# Nanobody substitutions against an RXLR effector

The target is a WY-domain-containing RXLR phytopathogen effector protein from Peronosporaceae.

Target sequence: MAKPMKFANEGVPKNWQGKDWQTFKWAMMNVFKENDLKDIAVGDMTEAMLASASNEAKEKFKKCRIKIMRMIGTSVPPEVLQQIRDKETGSEMWAELCSLYEGKQSEAIKAYTTRRLETEL

Starting nanobody (VHH), numbered sequentially: QLQLVESGGGLVQAGGSLRLSCTASGSFDPAGWFRQGPGKEREFVAYISRNGGRTYYADSVKGRFTISRDNAKNTLYLQMNSLKSEDTAVYYCAAGQGSRIGEWVWGKGTRVTVSS

Here is the predicted structure of the unmutated complex.
Amino acid sequence: MAKPMKFANEGVPKNWQGKDWQTFKWAMMNVFKENDLKDIAVGDMTEAMLASASNEAKEKFKKCRIKIMRMIGTSVPPEVLQQIRDKETGSEMWAELCSLYEGKQSEAIKAYTTRRLETEL
Amino acid sequence: QLQLVESGGGLVQAGGSLRLSCTASGSFDPAGWFRQGPGKEREFVAYISRNGGRTYYADSVKGRFTISRDNAKNTLYLQMNSLKSEDTAVYYCAAGQGSRIGEWVWGKGTRVTVSS
């Protein structure tokens, strides 16, 4: 049986076993919001927007991206990390993780719904 | 769709101050100010995070401009001090709608003219 998720001091999930994606996503999104990092994590704020920004602003943005990568990297199991760790930024890692798990859930739901309809016809 | 209305632009002498406001029709997450001077491309001016804990400035305005927000009033501000002639531009606010990641909404702009 999978162990329950644990949380670090920052509220980041630990020991996530790759199950119940929606609870994990909810927990991670709340961590991003609490740390005021959601805009960077989901890609609303980008490096391109800061092209003419001060060096101080660019360095602050880079530090936030590293923090997001650390939050994701410490929250997922090693086999999941291997699938996303080649990304250059935390927002890319988060997008890839969402794609991996939301695609899986969507396909499973579609397969279940299709079989129900075929059986009832 | 989220609507943004800028106000507070006008004519001001160099060294003077103006405060721009941007009122949104609803809540907004990321928000920033951009500007377009005569014959120039639109450029970043300032950005503020959802909770106001992170602010970012273009090098050309750092120390003179201050971005802020009042989420209870759905309003974004830009306090512009020590204005220079090169600050002459149309100023635009832009904000995300939260539900459409990566799709920003823009105001129609407010003109700021700094005379020497």

All structures and outcomes here are model predictions, untested by experiment.

## Ser49 to Leu, Asn51 to Asp, Trp104 to Asn

Binder Ser49 and Asn51 hydrogen-bond to target Asp36, while Trp104 contacts target Asp44 and Met49. In summary, predicted binding moves sharply downward.

No reliable pose emerges. Leucine cannot replace serine's hydroxyl and aspartate may repel Asp36, though losing the tryptophan could also matter.

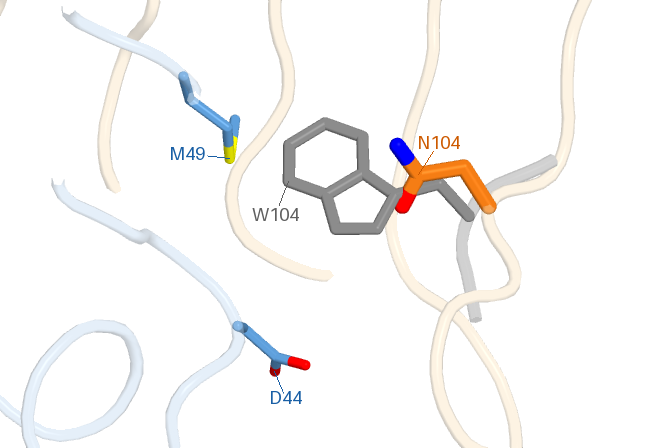
Trp104 to Asn, overlaid on the earlier pose, with the old side chain gray, the new orange, and target Asp44 and Met49 blue. These views use one predicted model apiece and draw its polar contacts as dashes; the discussion ignores those that don't recur across predictions.

## Ser49 to Tyr, Arg54 to Tyr

Ser49 bonds to target Asp36; Arg54 bonds to that residue's backbone, forms a salt bridge with target Asp39 and touches Ile40. With these substitutions, modelled binding suffers badly.

The binder's placement is uncertain. Two bulky, neutral rings probably suit this acidic patch poorly.

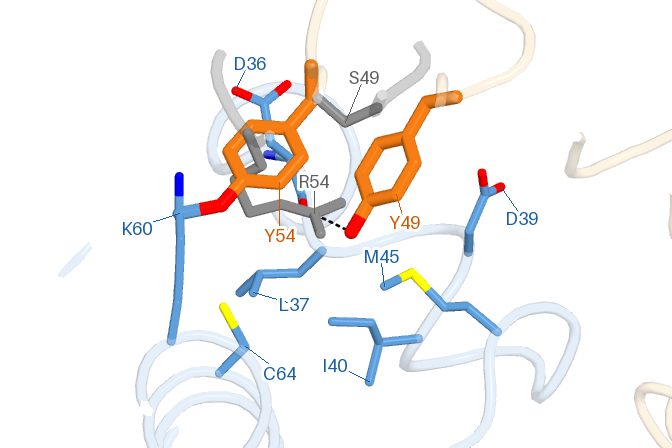
Arg54 to Tyr and Ser49 to Tyr near target Asp36, Asp39 and Ile40.

## Pro30 to Val, Thr55 to Ala

Pro30 rests against target Asp39 and Asp44, and Thr55's backbone bonds to target Lys60. This mutant's predicted affinity is far lower than the working design's.

No dependable complex results. Alanine could keep a backbone bond, so the old contacts offer little explanation.

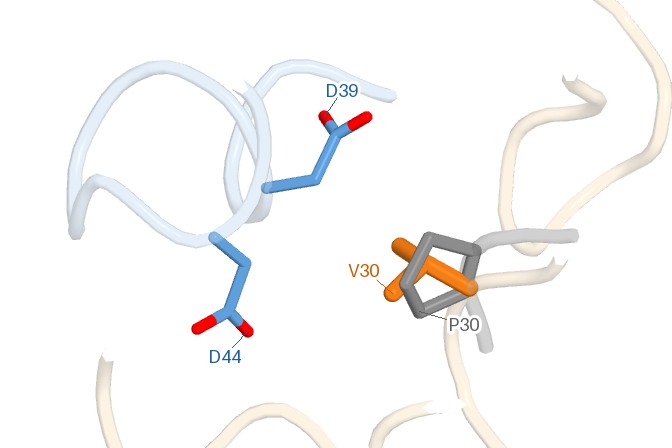
Pro30 to Val beside target Asp39 and Asp44.

## Ser49 to Leu, Asn51 to Asp

Both original residues hydrogen-bond to target Asp36. The direction of computed binding is steeply downward.

The pose is unresolved even with binder Trp104 intact, so this pair suffices for the loss. Removing a hydrogen-bond donor while adding negative charge beside Asp36 is the likely cause.

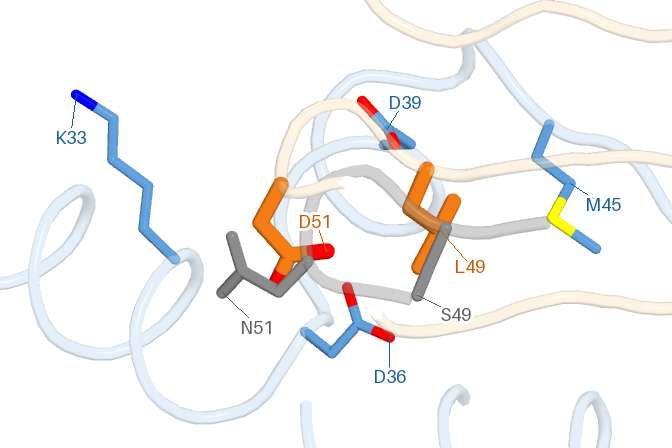
Asn51 to Asp and Ser49 to Leu near target Lys33, Asp36 and Asp39.

## Arg54 to Ser, Gly102 to Leu

Arg54 engages target Asp36, Asp39 and Ile40, and Gly102's backbone bonds to target Asp44. As for predicted binding, it suffers greatly.

The model finds no convincing arrangement. Serine cannot supply the salt bridge, and leucine may restrict a loop that glycine leaves flexible.

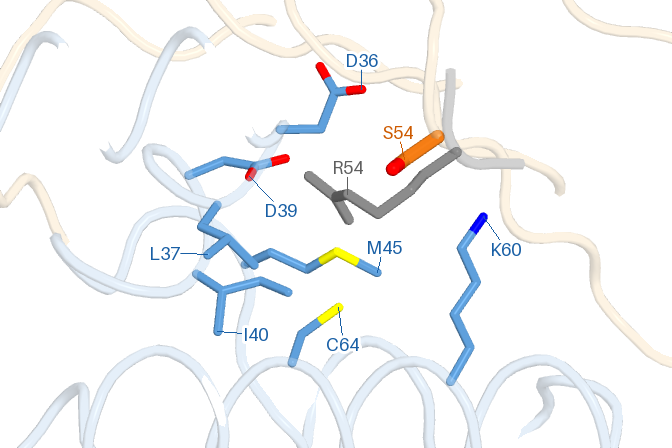
Arg54 to Ser near target Asp36, Asp39 and Ile40.

## Pro30 to Leu, Gly53 to Asn

Pro30 touches target Asp39 and Asp44, and Gly53's backbone bonds to target Asp36. Expected affinity is higher, and this mutant replaces the start as the working design.

Leu30 keeps only the Asp44 contact, while Asn53 retains the bond and also leans against Asp36. That added contact may help offset losses elsewhere: binder Ile101 leaves target Val42, and Gly102 loses its bond to target Asp44.

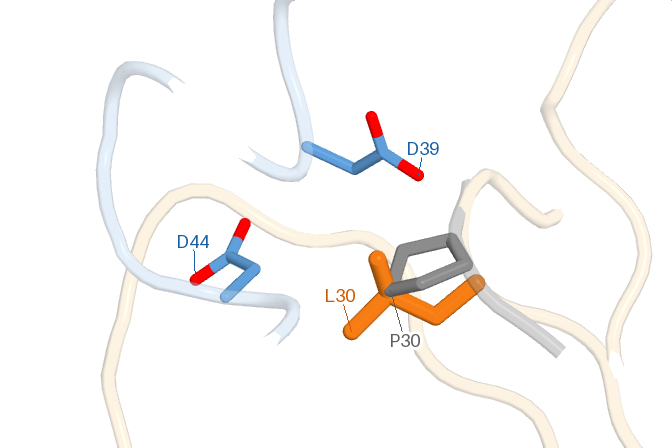
Pro30 to Leu beside target Asp39 and Asp44.

## Leu30 to Ser, Tyr56 to Trp, Trp104 to Met

Leu30 touches target Asp44, Trp104 covers target Met49, and Tyr56 nestles among target Met45, Leu50, Ala57, Lys60 and Phe61. In summary, modelled binding falls a long way.

Ser30 moves to target Asp39, Trp56 trades Phe61 for target Ile40 and bonds to Ala57's backbone, and Met104 only grazes the surface. Binder Tyr57 loses its backbone bond to target Ser54. Disturbed hydrophobic packing is a plausible cause.

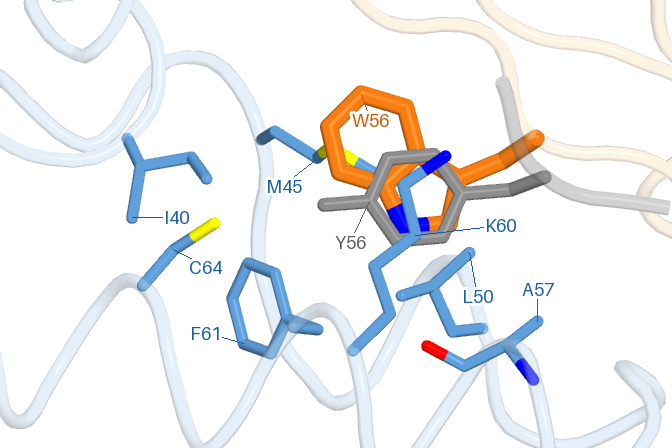
Tyr56 to Trp among target Ile40, Met45, Leu50, Ala57 and Phe61.

## Leu30 to Phe, Arg54 to His, Ser99 to Asp

Leu30 and Ser99 contact target Asp44, and Arg54 pairs with target Asp39. With this combination, computed binding suffers severely.

No pose is trustworthy. Histidine is shorter than arginine and mostly neutral, and Asp99 adds an acid near Asp44, so charge matching probably deteriorates.

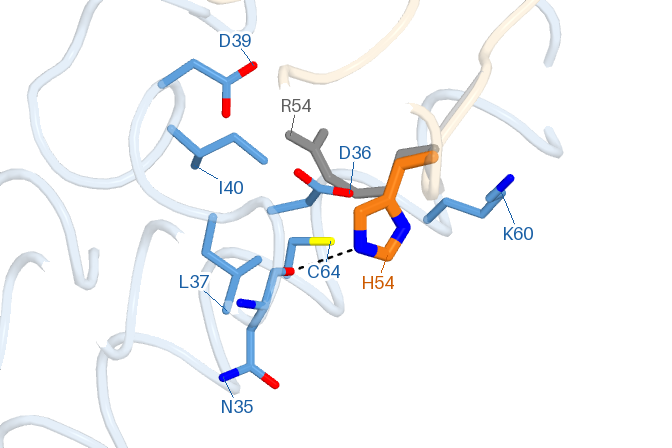
Arg54 to His near target Asp36, Asp39 and Ile40.

## Tyr47 to Asp, Thr55 to Leu

Tyr47 bonds to target Asp39 and lies against Met45 and Met49; Thr55's backbone bonds to target Lys60. Predicted affinity is far below the working design's.

The docking is uncertain. Replacing a ring with a carboxylate beside two methionines and an acid likely costs packing and adds repulsion, although Leu55 may contribute.

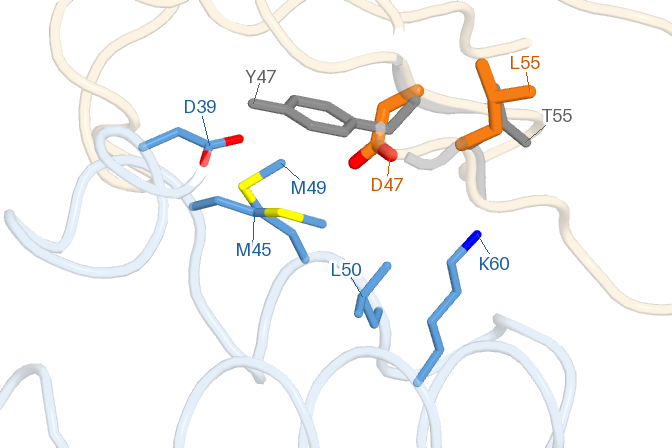
Tyr47 to Asp and Thr55 to Leu, overlaid on the earlier pose, near target Asp39, Met45, Met49 and Lys60.

## Leu30 to His, Arg50 to Lys, Tyr56 to Glu

Leu30 touches target Asp44, Arg50's backbone bonds to target Asp36, and Tyr56 occupies the patch around target Leu50. The direction of expected binding is strongly downward.

The model cannot place this mutant reliably. A charged glutamate in a largely nonpolar site is the chief suspect, but is not tested alone.

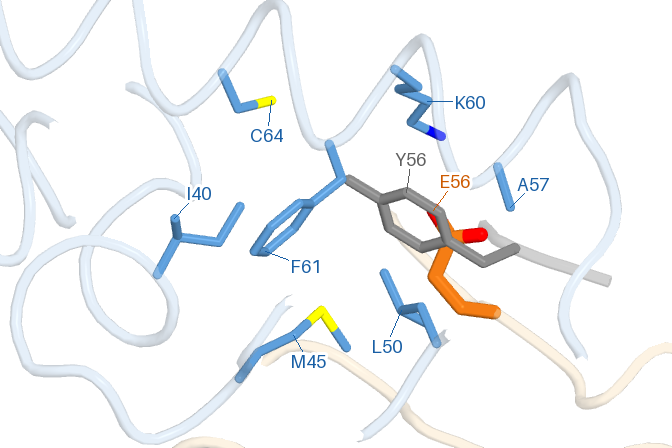
Tyr56 to Glu among target Met45, Leu50, Lys60 and Phe61.

## Asp29 to Glu, Glu103 to Gln

Asp29 forms a salt bridge with target Lys38, while Glu103 has no lasting target contact. With this pair, predicted binding improves, and both substitutions join the working design.

Glu29 only brushes Lys38 and Gln103 finds no steady partner, so contacts do not explain the gain. Less negative charge may help against an acidic surface.

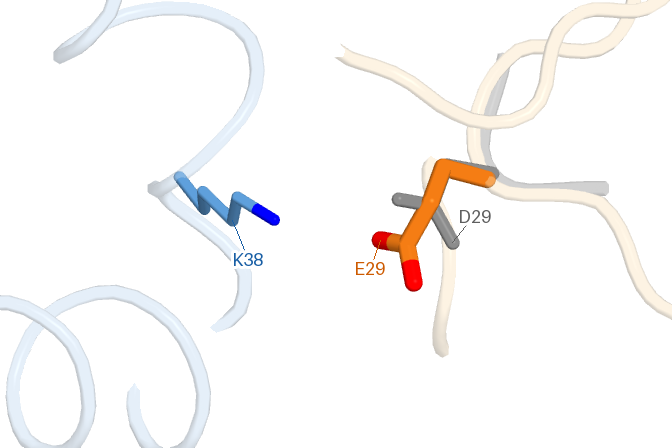
Asp29 to Glu beside target Lys38.

## Leu30 to Lys, Asn53 to His

Leu30 touches target Asp44, and Asn53 now bonds to target Asp36 through both backbone and side chain. The mutant's computed affinity is much lower than the working design's.

No clear pose forms, despite a positive charge added near target acids. Histidine may fit Asp36 poorly, or lysine may pack less well than leucine.

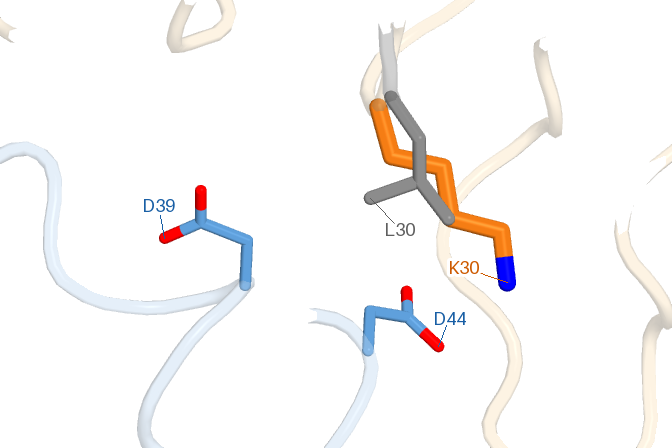
Leu30 to Lys beside target Asp39 and Asp44.

## Arg50 to Val, Asn51 to Ser, Ile101 to Gly

Arg50 and Asn51 bond to target Asp36 through their backbones, and Ile101 has no consistent partner. In summary, modelled binding moves upward, and all three substitutions are carried forward.

Ser51 hydrogen-bonds to Asp36, which Val50 scarcely reaches. Binder Glu29 gains a salt bridge with target Lys38, and Leu30 adds target Asp39 and Met45. However, binder Tyr47 loses its Asp39 bond, and Asn53 its backbone bond and packing with Asp36. Smaller residues may let the loops settle more favorably.

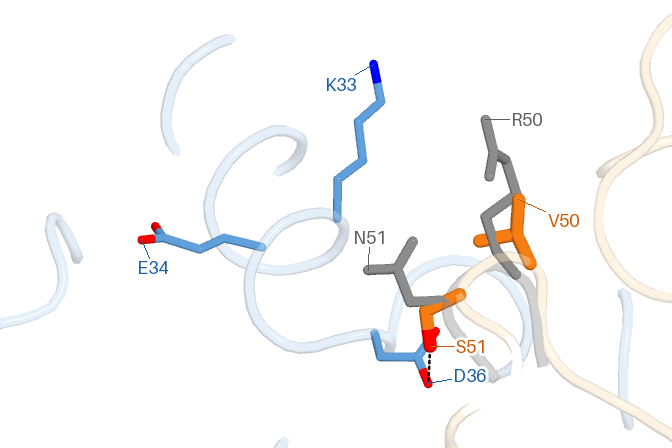
Asn51 to Ser and Arg50 to Val near target Lys33, Glu34 and Asp36.

## Glu29 to Tyr, Leu30 to Asn, Ser99 to Gly

Glu29 pairs with target Lys38, Leu30 contacts target Asp39, Asp44 and Met45, and Ser99 skims target Val42 through Asp44. Here, predicted binding suffers.

Tyr29 hardly meets Lys38, Asn30 loses Met45, and Gly99 stays peripheral. Binder Tyr47 regains its Asp39 bond but loses target Leu50 and a bond to Met49. The missing salt bridge and reduced nonpolar contact probably account for the decline.

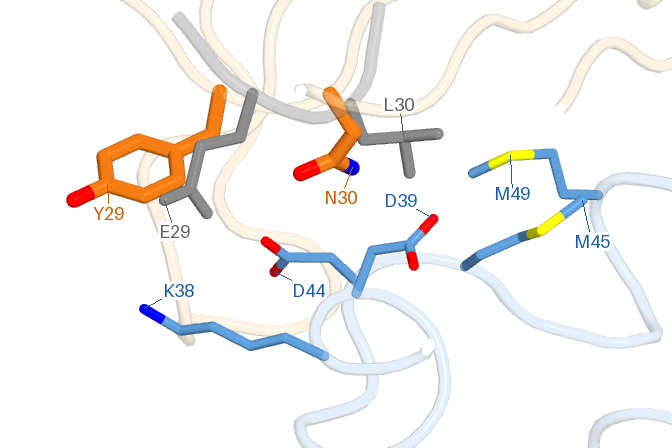
Leu30 to Asn and Glu29 to Tyr near target Lys38, Asp39, Asp44 and Met45.

## Glu29 to Tyr, Arg100 to Phe

Glu29 pairs with target Lys38. Arg100 shares a backbone bond with target Val42, lies against Gly43 and hydrogen-bonds to Ser91. Expected affinity is far lower than the working design's.

Tyr29 turns to target Asp39 and Asp44, bonding to the latter, while Phe100 merely rests on Val42. These contacts apparently cannot replace the lost salt bridge and hydrogen bonds.

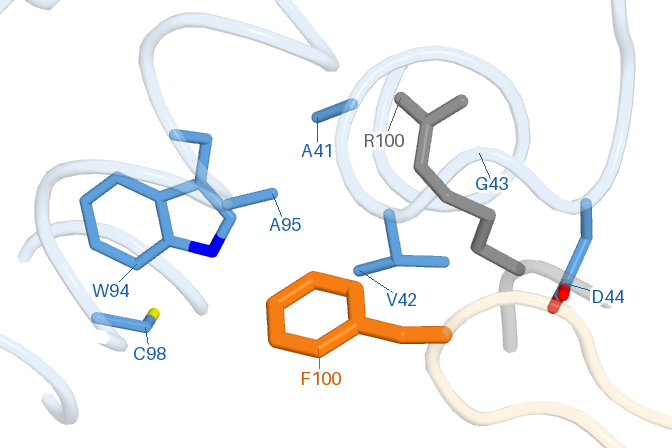
Arg100 to Phe near target Val42, Gly43 and Asp44.

## Ser49 to Tyr, Tyr56 to Met

Ser49 bonds to target Asp36, and Tyr56 fills the patch between target Met45 and Phe61. The direction of computed binding is sharply downward.

The pose shifts. Tyr49 presses against target Asp36 and Asp39 without the hydrogen bond, and Met56 keeps only target Leu50 and Ala57. Crowding at one site and underfilling at the other seem likely.

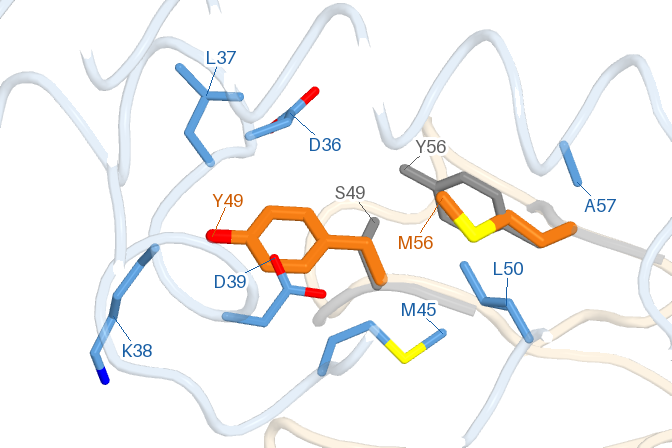
Tyr56 to Met and Ser49 to Tyr near target Asp36, Asp39, Leu50 and Ala57, with the old binder overlaid on the new pose.

## Ser51 to Glu, Arg100 to Val

Ser51 bonds to target Asp36, and Arg100 engages target Val42, Gly43 and Ser91. With these substitutions, modelled binding suffers heavily.

Glu51 lies against Asp36 and bonds to it through the backbone, while Val100 touches target Val42 and Ala95. Binder Phe44 loses target Leu50 and Ser52. Neighboring acids and the loss of arginine's bonds may outweigh contacts regained by binder Asn53 and Trp104.

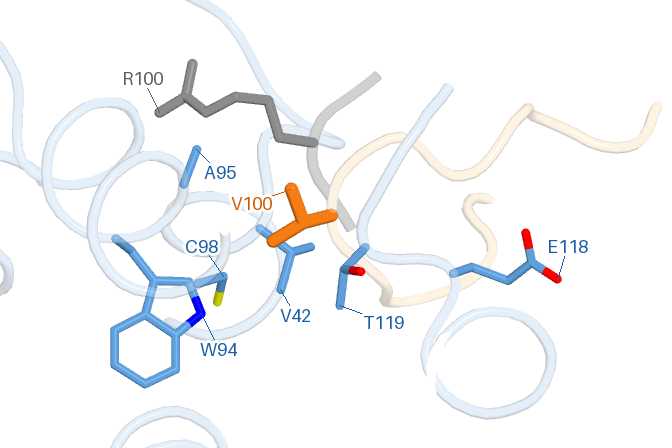
Arg100 to Val near target Val42, Trp94 and Ala95, with the old binder overlaid on the new pose.

## Final design

The best design carries Asp29 to Glu, Pro30 to Leu, Arg50 to Val, Asn51 to Ser, Gly53 to Asn, Ile101 to Gly and Glu103 to Gln. Its predicted binding is far better than the starting nanobody's, with a confidently modelled interface.

Final sequence: QLQLVESGGGLVQAGGSLRLSCTASGSFELAGWFRQGPGKEREFVAYISVSGNRTYYADSVKGRFTISRDNAKNTLYLQMNSLKSEDTAVYYCAAGQGSRGGQWVWGKGTRVTVSS

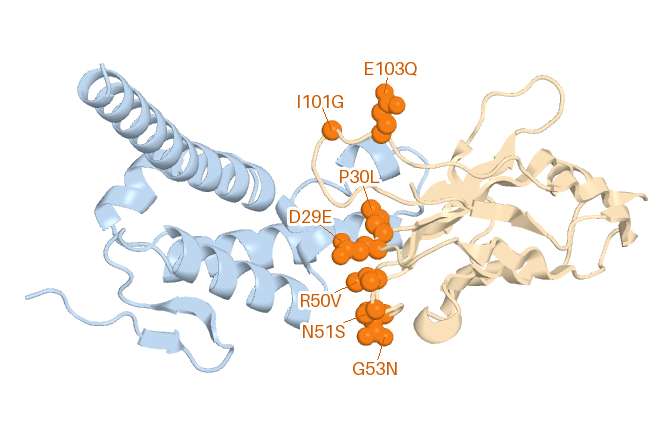
The final complex, with the target pale blue, the binder pale orange and side chains differing from the start as orange spheres.

## What this target wants from a binder

At target Asp36 and Asp39, the predictions favor small hydrogen-bond donors at binder positions 49 and 51 and a salt-bridging arginine at 54. The hydrophobic surface around target Met45, Met49 and Leu50 suits the binder's aromatic Phe44, Tyr47, Tyr56 and Trp104, with Leu30 alongside. Further anchors pair binder Glu29 with target Lys38, binder Lys62 with target Glu56, and binder Arg100 with target Val42 and Ser91.

The predictions disfavor acids at binder positions 47, 51 and 56, bulk at 49, and replacing Arg54 or Arg100. Every mutant combines substitutions, so these preferences for individual positions remain inferences.